Client: Which surface of the target does this nanobody cover?

Consultant: The target is a bacterial RelE/ParE family toxin from a type II toxin-antitoxin system. The nanobody covers a helical face, a loop near the N-terminus and a neighboring patch of strand. All structures and binding effects here are computed, not measured.

Client: Here are the sequences, each numbered consecutively, without an antibody numbering scheme.

Toxin: MPPRPLQITAFTRPNSKFAKMVRRLPSRMQRELERVIDELCAGELAPGRNLERLRIGDNFYSVRLNRNFRFVFSILDDGIGWAIAVGPHDTAYEVAERSQQ

Starting nanobody: QVQLQESGGGLVQAGGSLRLSCAASGSKRMFLDMGWYRQAPGKQRELVAHSTFDGRTNYADSVKGRFTISRDNAKNTVYLQMNSLKPEDTAVYYCNASQWLVESGEYHYWGQGTQVTVSS

The two are predicted to dock like this:
Amino acid sequence: MPPRPLQITAFTRPNSKFAKMVRRLPSRMQRELERVIDELCAGELAPGRNLERLRIGDNFYSVRLNRNFRFVFSILDDGIGWAIAVGPHDTAYEVAERSQQ
Amino acid sequence: QVQLQESGGGLVQAGGSLRLSCAASGSKRMFLDMGWYRQAPGKQRELVAHSTFDGRTNYADSVKGRFTISRDNAKNTVYLQMNSLKPEDTAVYYCNASQWLVESGEYHYWGQGTQVTVSS
């Protein structure tokens, strides 16, 4: 069994809104996002990622890139991840909330 | 490091069949698309067939009805069943797999290629 019941096989190709958020990240945060995606797909999140299930959406989750930056994603049936938002804490959650409207 | 290994190429008479395989290793995540391209001497590399991770397929017009792509996501392997081969199918066949990478966007990995030769 993986270390957690949550298992992601791969993330879908991101939409243009998410891709734009990624391009606005500092390069260090882009590299950290790459690591987190690999960790999620390996089922081996590093300490401190603070995986949370969010109250918004259906199967929305967040992880920390660092103290200030969050990655929000959902998990579809079959364990496929769908990238929703990335950025500073409040920005990432605001984008995630708007995606539900 | 992602590596793609092709196998199954060779020499075959027209009308014959071959099955190509390409196994991918070195990735912690599934590839978005996997597929096959080919390049004949003096020609540009062209798409032959590809399959998305959710099972949608696309074929070059010249191979529709003769070639079938399939993929086994658990093994990170893509196959090309080539039937009713013609001399014009002679080419080096390359495996291709793609991922979305945060810094570079959609990125394509290529195998070394396997020769398919169809004699008349």
């Amino acid at each position: 069994m993986p270390p957690r019941p949550l298992q992601i096989t791969a993330f879908t190709r991101p939409n243009s809104k998410f891709a734009k958020m990624v391009r606005r990240l500092p390069s260090r945060m882009q590299r950290e996002l790459e690591r987190v995606i690999d960790e999620l797909c390996a089922g081996e999140l590093a300490p401190g990622r603070n995986l949370e299930r969010l109250r918004i959406g259906d199967n929305f989750y967040s992880v920390r890139l660092n103290r200030n930056f969050r990655f929000v994603f959902s998990i579809l049936d079959d364990g496929i991840g769908w990238a929703i938002a990335v950025g500073p804490h409040d920005t990432a959650y605001e984008v995630a909330e708007r995606s539900q409207q | 490091q992602v590596q793609l290994q092709e196998s199954g190429g060779g020499l075959v008479q027209a009308g014959g069949s071959l099955r190509l395989s390409c196994a991918a290793s070195g990735s912690k995540r599934m590839f978005l698309d996997m597929g096959w391209y080919r390049q004949a001497p003096g020609k540009q590399r062209e798409l032959v067939a590809h399959s998305t991770f959710d099972g949608r397929t696309n074929y070059a017009d010249s191979v529709k009805g003769r070639f079938t792509i399939s993929r086994d996501n658990a093994k990170n392997t893509v196959y090309l069943q080539m039937n009713s081969l013609k001399p014009e199918d002679t080419a080096v066949y390359y495996c291709n797999a793609s991922q979305w990478l945060v810094e570079s966007g959609e990125y394509h990995y290529w195998g070394q290629g396997t020769q398919v030769t169809v004699s008349s």

What about L32D in CDR1, where the leucine rests against the toxin's R13?

Consultant: It is predicted to diminish binding. The aspartate forms a salt bridge with R13, but the binder's D33 and E106 already do, so another acid probably cannot repay the lost nonpolar contact.

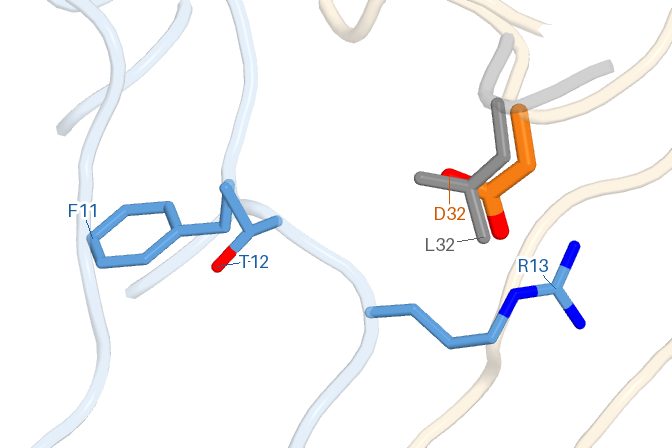
L32D beside the toxin's F11, T12 and R13, with the old side chain gray, the new one orange and target residues blue. Dashes in these pictures mark polar contacts in a single prediction; the text goes by what most predictions agree on, which may be fewer bonds.

Client: And E106Q, at the CDR3 salt bridge to R13?

Consultant: The calculation disfavors it. Glutamine keeps a hydrogen bond to R13, and the binder's L32 reaches the toxin's T12, but the charge seems to matter more.

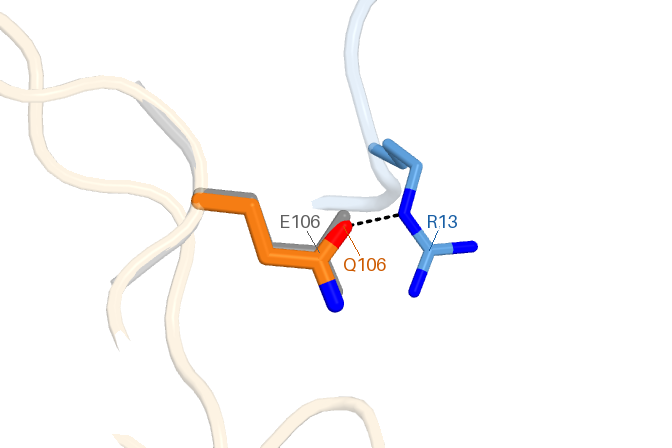
E106Q next to the toxin's R13.

Client: Take R29K/S98R/E103Q. In CDR1, R29 pairs with the toxin's E34 and D38 and lies against I37 and C41. In CDR3, S98 grazes R13, while E103 touches Q30 and pairs with R31.

Consultant: This mutant is predicted to be strongly deleterious. No reliable binding mode emerges. An arginine near the toxin's R13 might be repelled, but the three swaps cannot be separated.

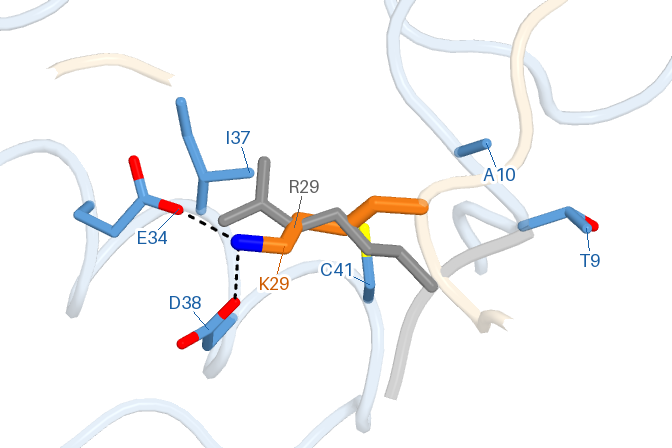
R29K with the toxin's E34, I37, D38 and C41.

Client: What of F53G/S98E/V102P? F53 in CDR2 contacts the toxin's T12 and I80. V102 in CDR3 sits against Q30, L33 and E34, with a backbone hydrogen bond to E34.

Consultant: Binding is predicted to diminish. E98 pairs with R13, but glycine hardly reaches I80, and proline, lacking an amide hydrogen, loses the backbone bond. The binder shifts, making new CDR1 contacts while R29 loses both salt bridges. Any of the swaps could contribute.

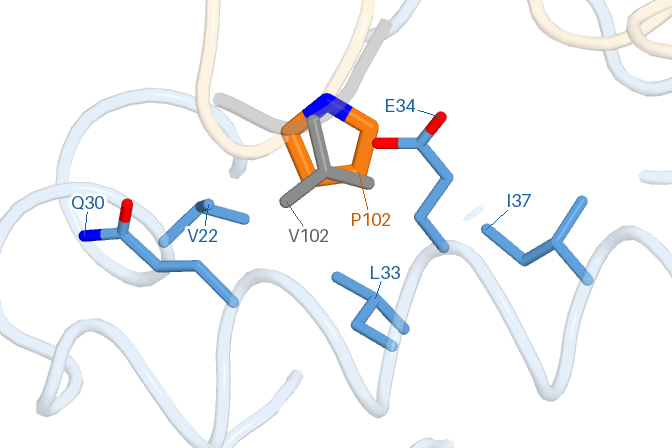
V102P among the toxin's Q30, L33, E34 and I37.

Client: Does S98T change anything, given serine's faint contact with R13?

Consultant: It is predicted to be neutral. Threonine makes no lasting contact with the toxin, so the serine probably contributes little.

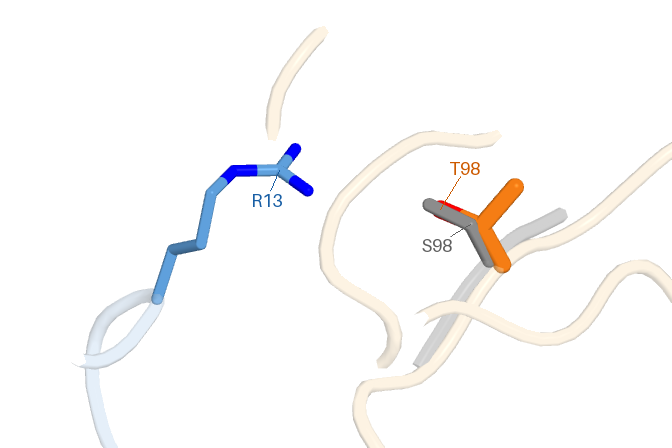
S98T near the toxin's R13.

Client: Consider M30R/F53S/E103F. In CDR1, M30 leans on the toxin's T9, and their backbones share a hydrogen bond.

Consultant: The calculation heavily disfavors it, and the binder finds no dependable placement. All three regions of contact change together, so the cause is unclear.

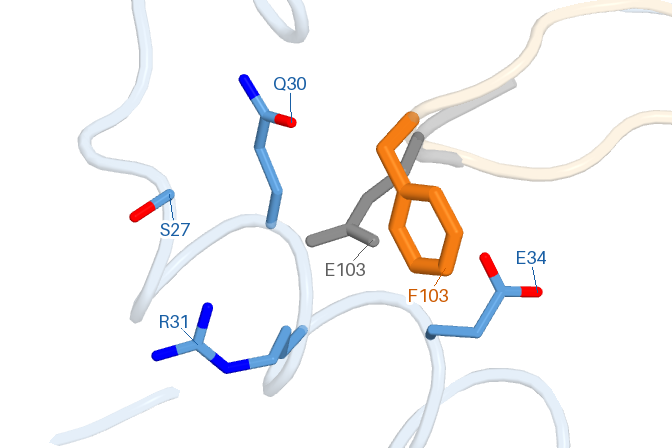
E103F with the toxin's S27, Q30, R31 and E34.

Client: How does R29K do alone, at the E34 and D38 salt bridges?

Consultant: It is predicted to be deleterious. Lysine keeps both bridges and the C41 contact but loses I37, which the binder's W100 now touches. Arginine's broad, flat tip probably fits this helix better, so charge is only part of its job.

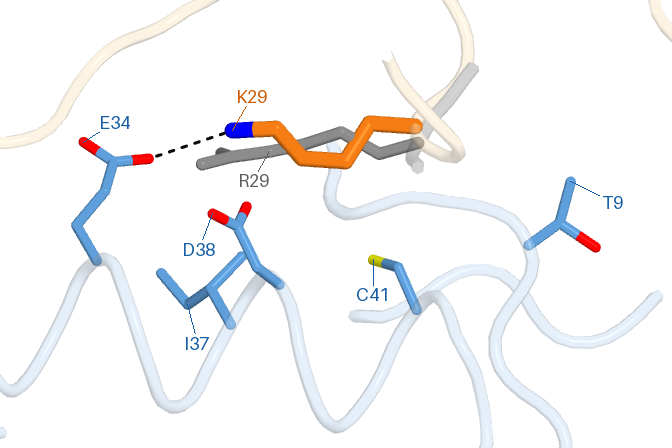
R29K facing the toxin's E34, I37, D38 and C41.

Client: And R29F/M30F/L32I, changing the CDR1 contacts with that helix, T9 and R13?

Consultant: Predicted binding falls sharply, with no credible complex. Phenylalanine cannot pair with the toxin's acids, a plausible cause, though the other swaps may share the blame.

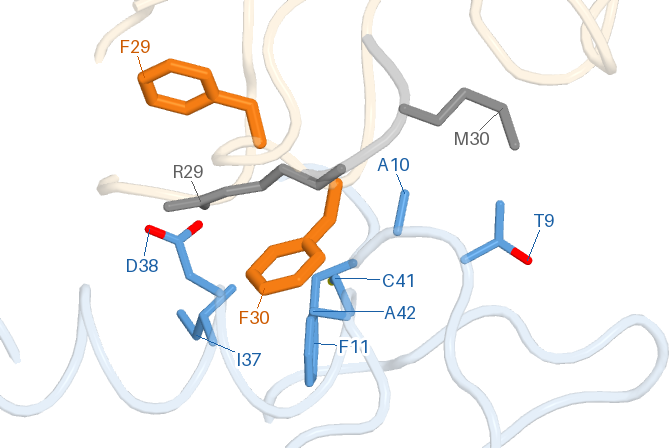
M30F and R29F, overlaid on the earlier design's pose, near the toxin's T9, I37, D38 and C41.

Client: E103R reverses the charge that pairs with the toxin's R31. What happens?

Consultant: The prediction is essentially unchanged. Arginine lies against the toxin's Q30 and hydrogen-bonds to it, despite the like charge of R31 nearby. The original salt bridge appears dispensable.

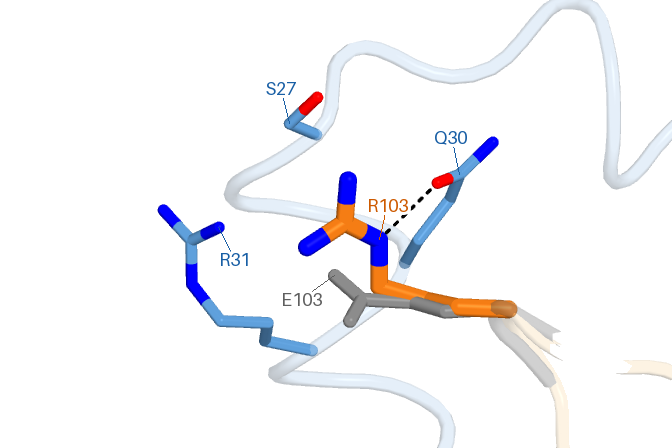
E103R beside the toxin's S27, Q30 and R31.

Client: What about F53I, where the ring touches the toxin's T12 and I80?

Consultant: It is predicted to boost binding and becomes the best design so far. Isoleucine keeps the I80 contact, and the binder's L32 picks up T12. A smaller hydrophobic side chain may let the loops settle more snugly.

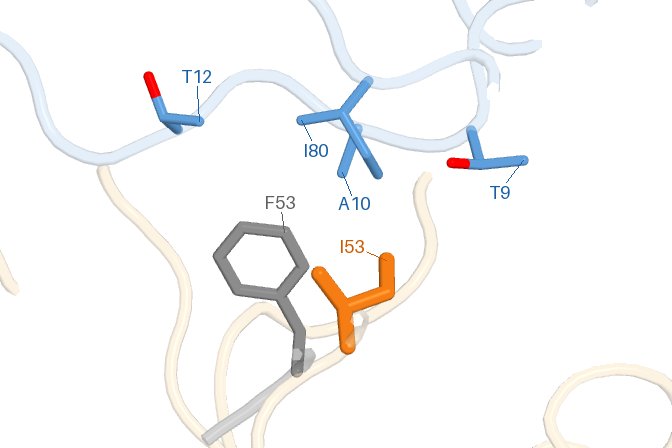
F53I with the toxin's T9, A10, T12 and I80.

Client: On that design, M30G removes the side chain resting on T9. How does it fare?

Consultant: The calculation favors it, so the best design so far now carries F53I/M30G. The backbone bond to T9 survives, and the binder's R29 gains a hydrogen bond to the backbone of E34. Glycine's small size or flexibility may help its neighbor seat.

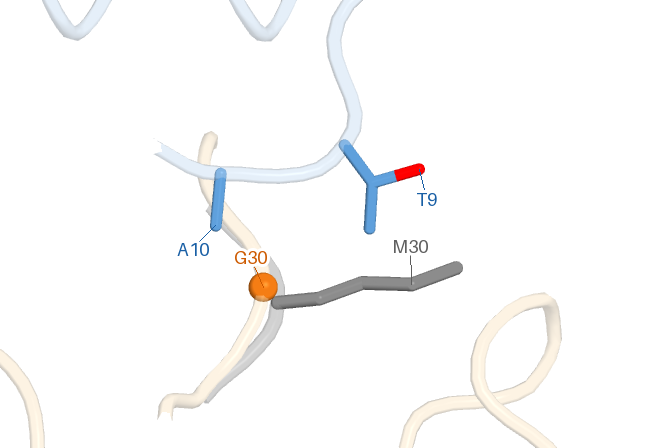
M30G beside the toxin's T9 and A10.

Client: Then G30V/L101K/V102Y? G30 holds T9 through its backbone, L101 in CDR3 brushes E34, and V102 sits on the toxin's helix.

Consultant: This is predicted to diminish binding greatly. Valine adds contact with T9, lysine still only brushes E34, and tyrosine extends to the toxin's P14, F18, V22 and I37. However, the binder's L32, W100 and E106 lose close contact with T12, F18 and R13, respectively. The added bulk may displace neighbors, though no swap is isolated.

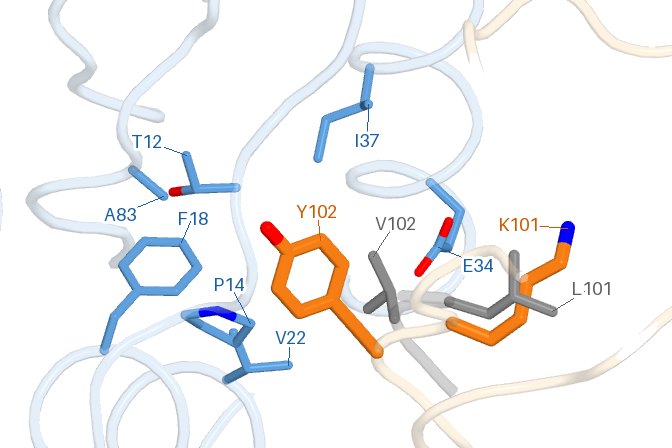
V102Y and L101K with the toxin's P14, F18, V22, E34 and I37.

Client: How about D54F/E103M/E106D? D54 in CDR2 has no stable contact, E103 now only skims the toxin around Q30 and R31, and E106 pairs with R13.

Consultant: The trio is predicted to be beneficial, and all three swaps join the best design so far. F54 reaches the toxin's L76 and I80. M103 lies along Q30 and R31, with a backbone hydrogen bond to E34, and D106 retains the salt bridge. Added nonpolar contact may explain the gain, but the credit belongs to the set.

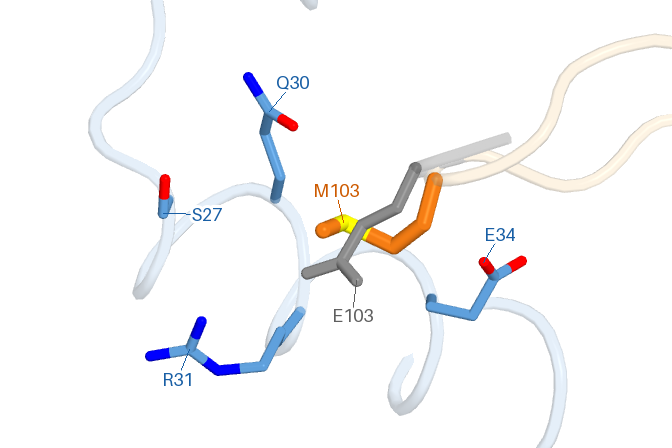
E103M against the toxin's S27, Q30, R31 and E34.

Client: From there, what does G30Y/L101G/D106Q do to the contacts with T9, E34 and R13?

Consultant: It is strongly disfavored by the calculation, and no trustworthy arrangement is found. Crowding at T9, a floppier CDR3 and the lost charge facing R13 are all possible reasons.

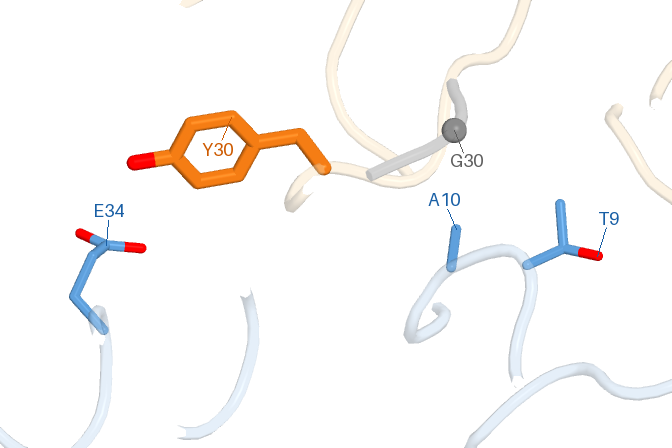
G30Y, overlaid on the earlier design's pose, near the toxin's T9, A10 and E34.

Client: And R29D, at the arginine that contacts the toxin's E34, I37, D38 and C41?

Consultant: That swap is predicted to be severely deleterious, leaving no convincing complex. A short acid facing two acids probably turns attraction into repulsion and gives up the nonpolar contacts too.

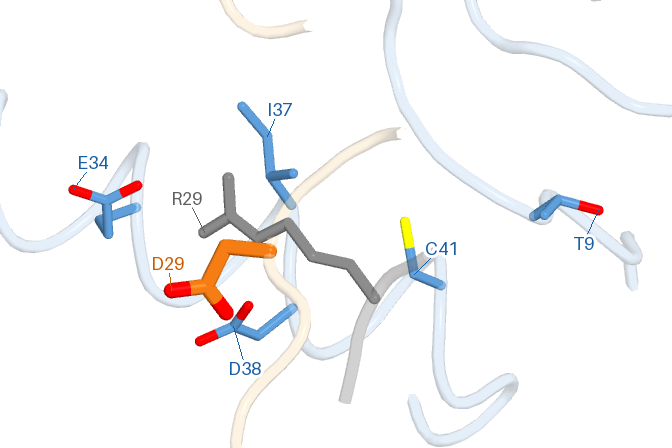
R29D, overlaid on the earlier design's pose, facing the toxin's E34, I37, D38 and C41.

Client: What about F54H, where phenylalanine covers the toxin's L76 and I80?

Consultant: It comes out neutral in the prediction, so F54 stays. Histidine keeps I80 and trades L76 for a hydrogen bond to the toxin's D78, while the binder's W100 gains I37. These changes seem to balance.

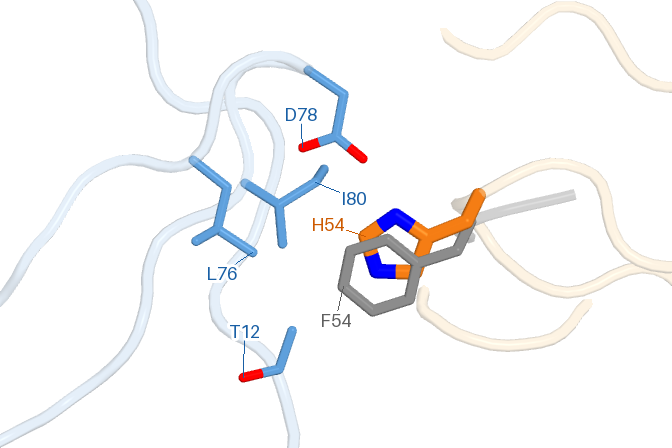
F54H with the toxin's T12, L76, D78 and I80.

Client: Which design is best overall?

Consultant: M30G/F53I/D54F/E103M/E106D, which is predicted to bind far better than the start, with a confidently modelled interface.

Its sequence: QVQLQESGGGLVQAGGSLRLSCAASGSKRGFLDMGWYRQAPGKQRELVAHSTIFGRTNYADSVKGRFTISRDNAKNTVYLQMNSLKPEDTAVYYCNASQWLVMSGDYHYWGQGTQVTVSS

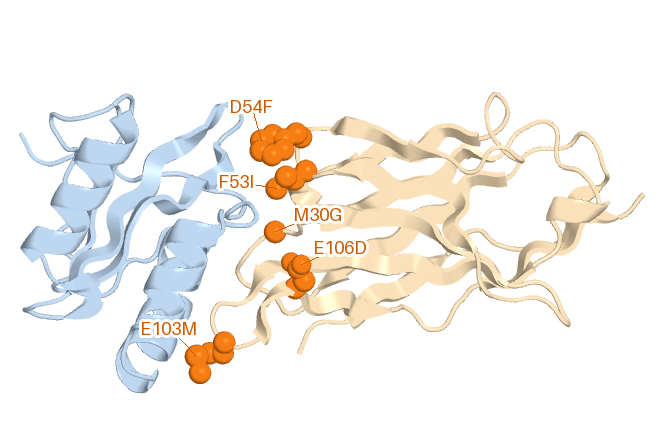
The final complex, with the target pale blue, the binder pale orange and side chains that differ from the start as orange spheres.

Client: So what does this toxin want from a binder?

Consultant: The predictions favor arginine at binder position 29, spanning the toxin's E34, D38, I37 and C41, and glycine at 30, bonded to the backbone of T9. Around the toxin's R13, they favor an acid at 106 and leucine at 32, alongside the binder's D33, which is never varied.

On the strand patch around I80, they prefer isoleucine at 53 and accept phenylalanine or histidine at 54. In CDR3, the modelled interface has W100 on the toxin's P14 and F18, with V102 and M103 against the helix, although 103 tolerates either charge.

They disfavor lysine and especially aspartate at 29, aspartate at 32 and glutamine at 106. Large side chains at 30 and proline or tyrosine at 102 also look risky, though that evidence comes mostly from combined swaps.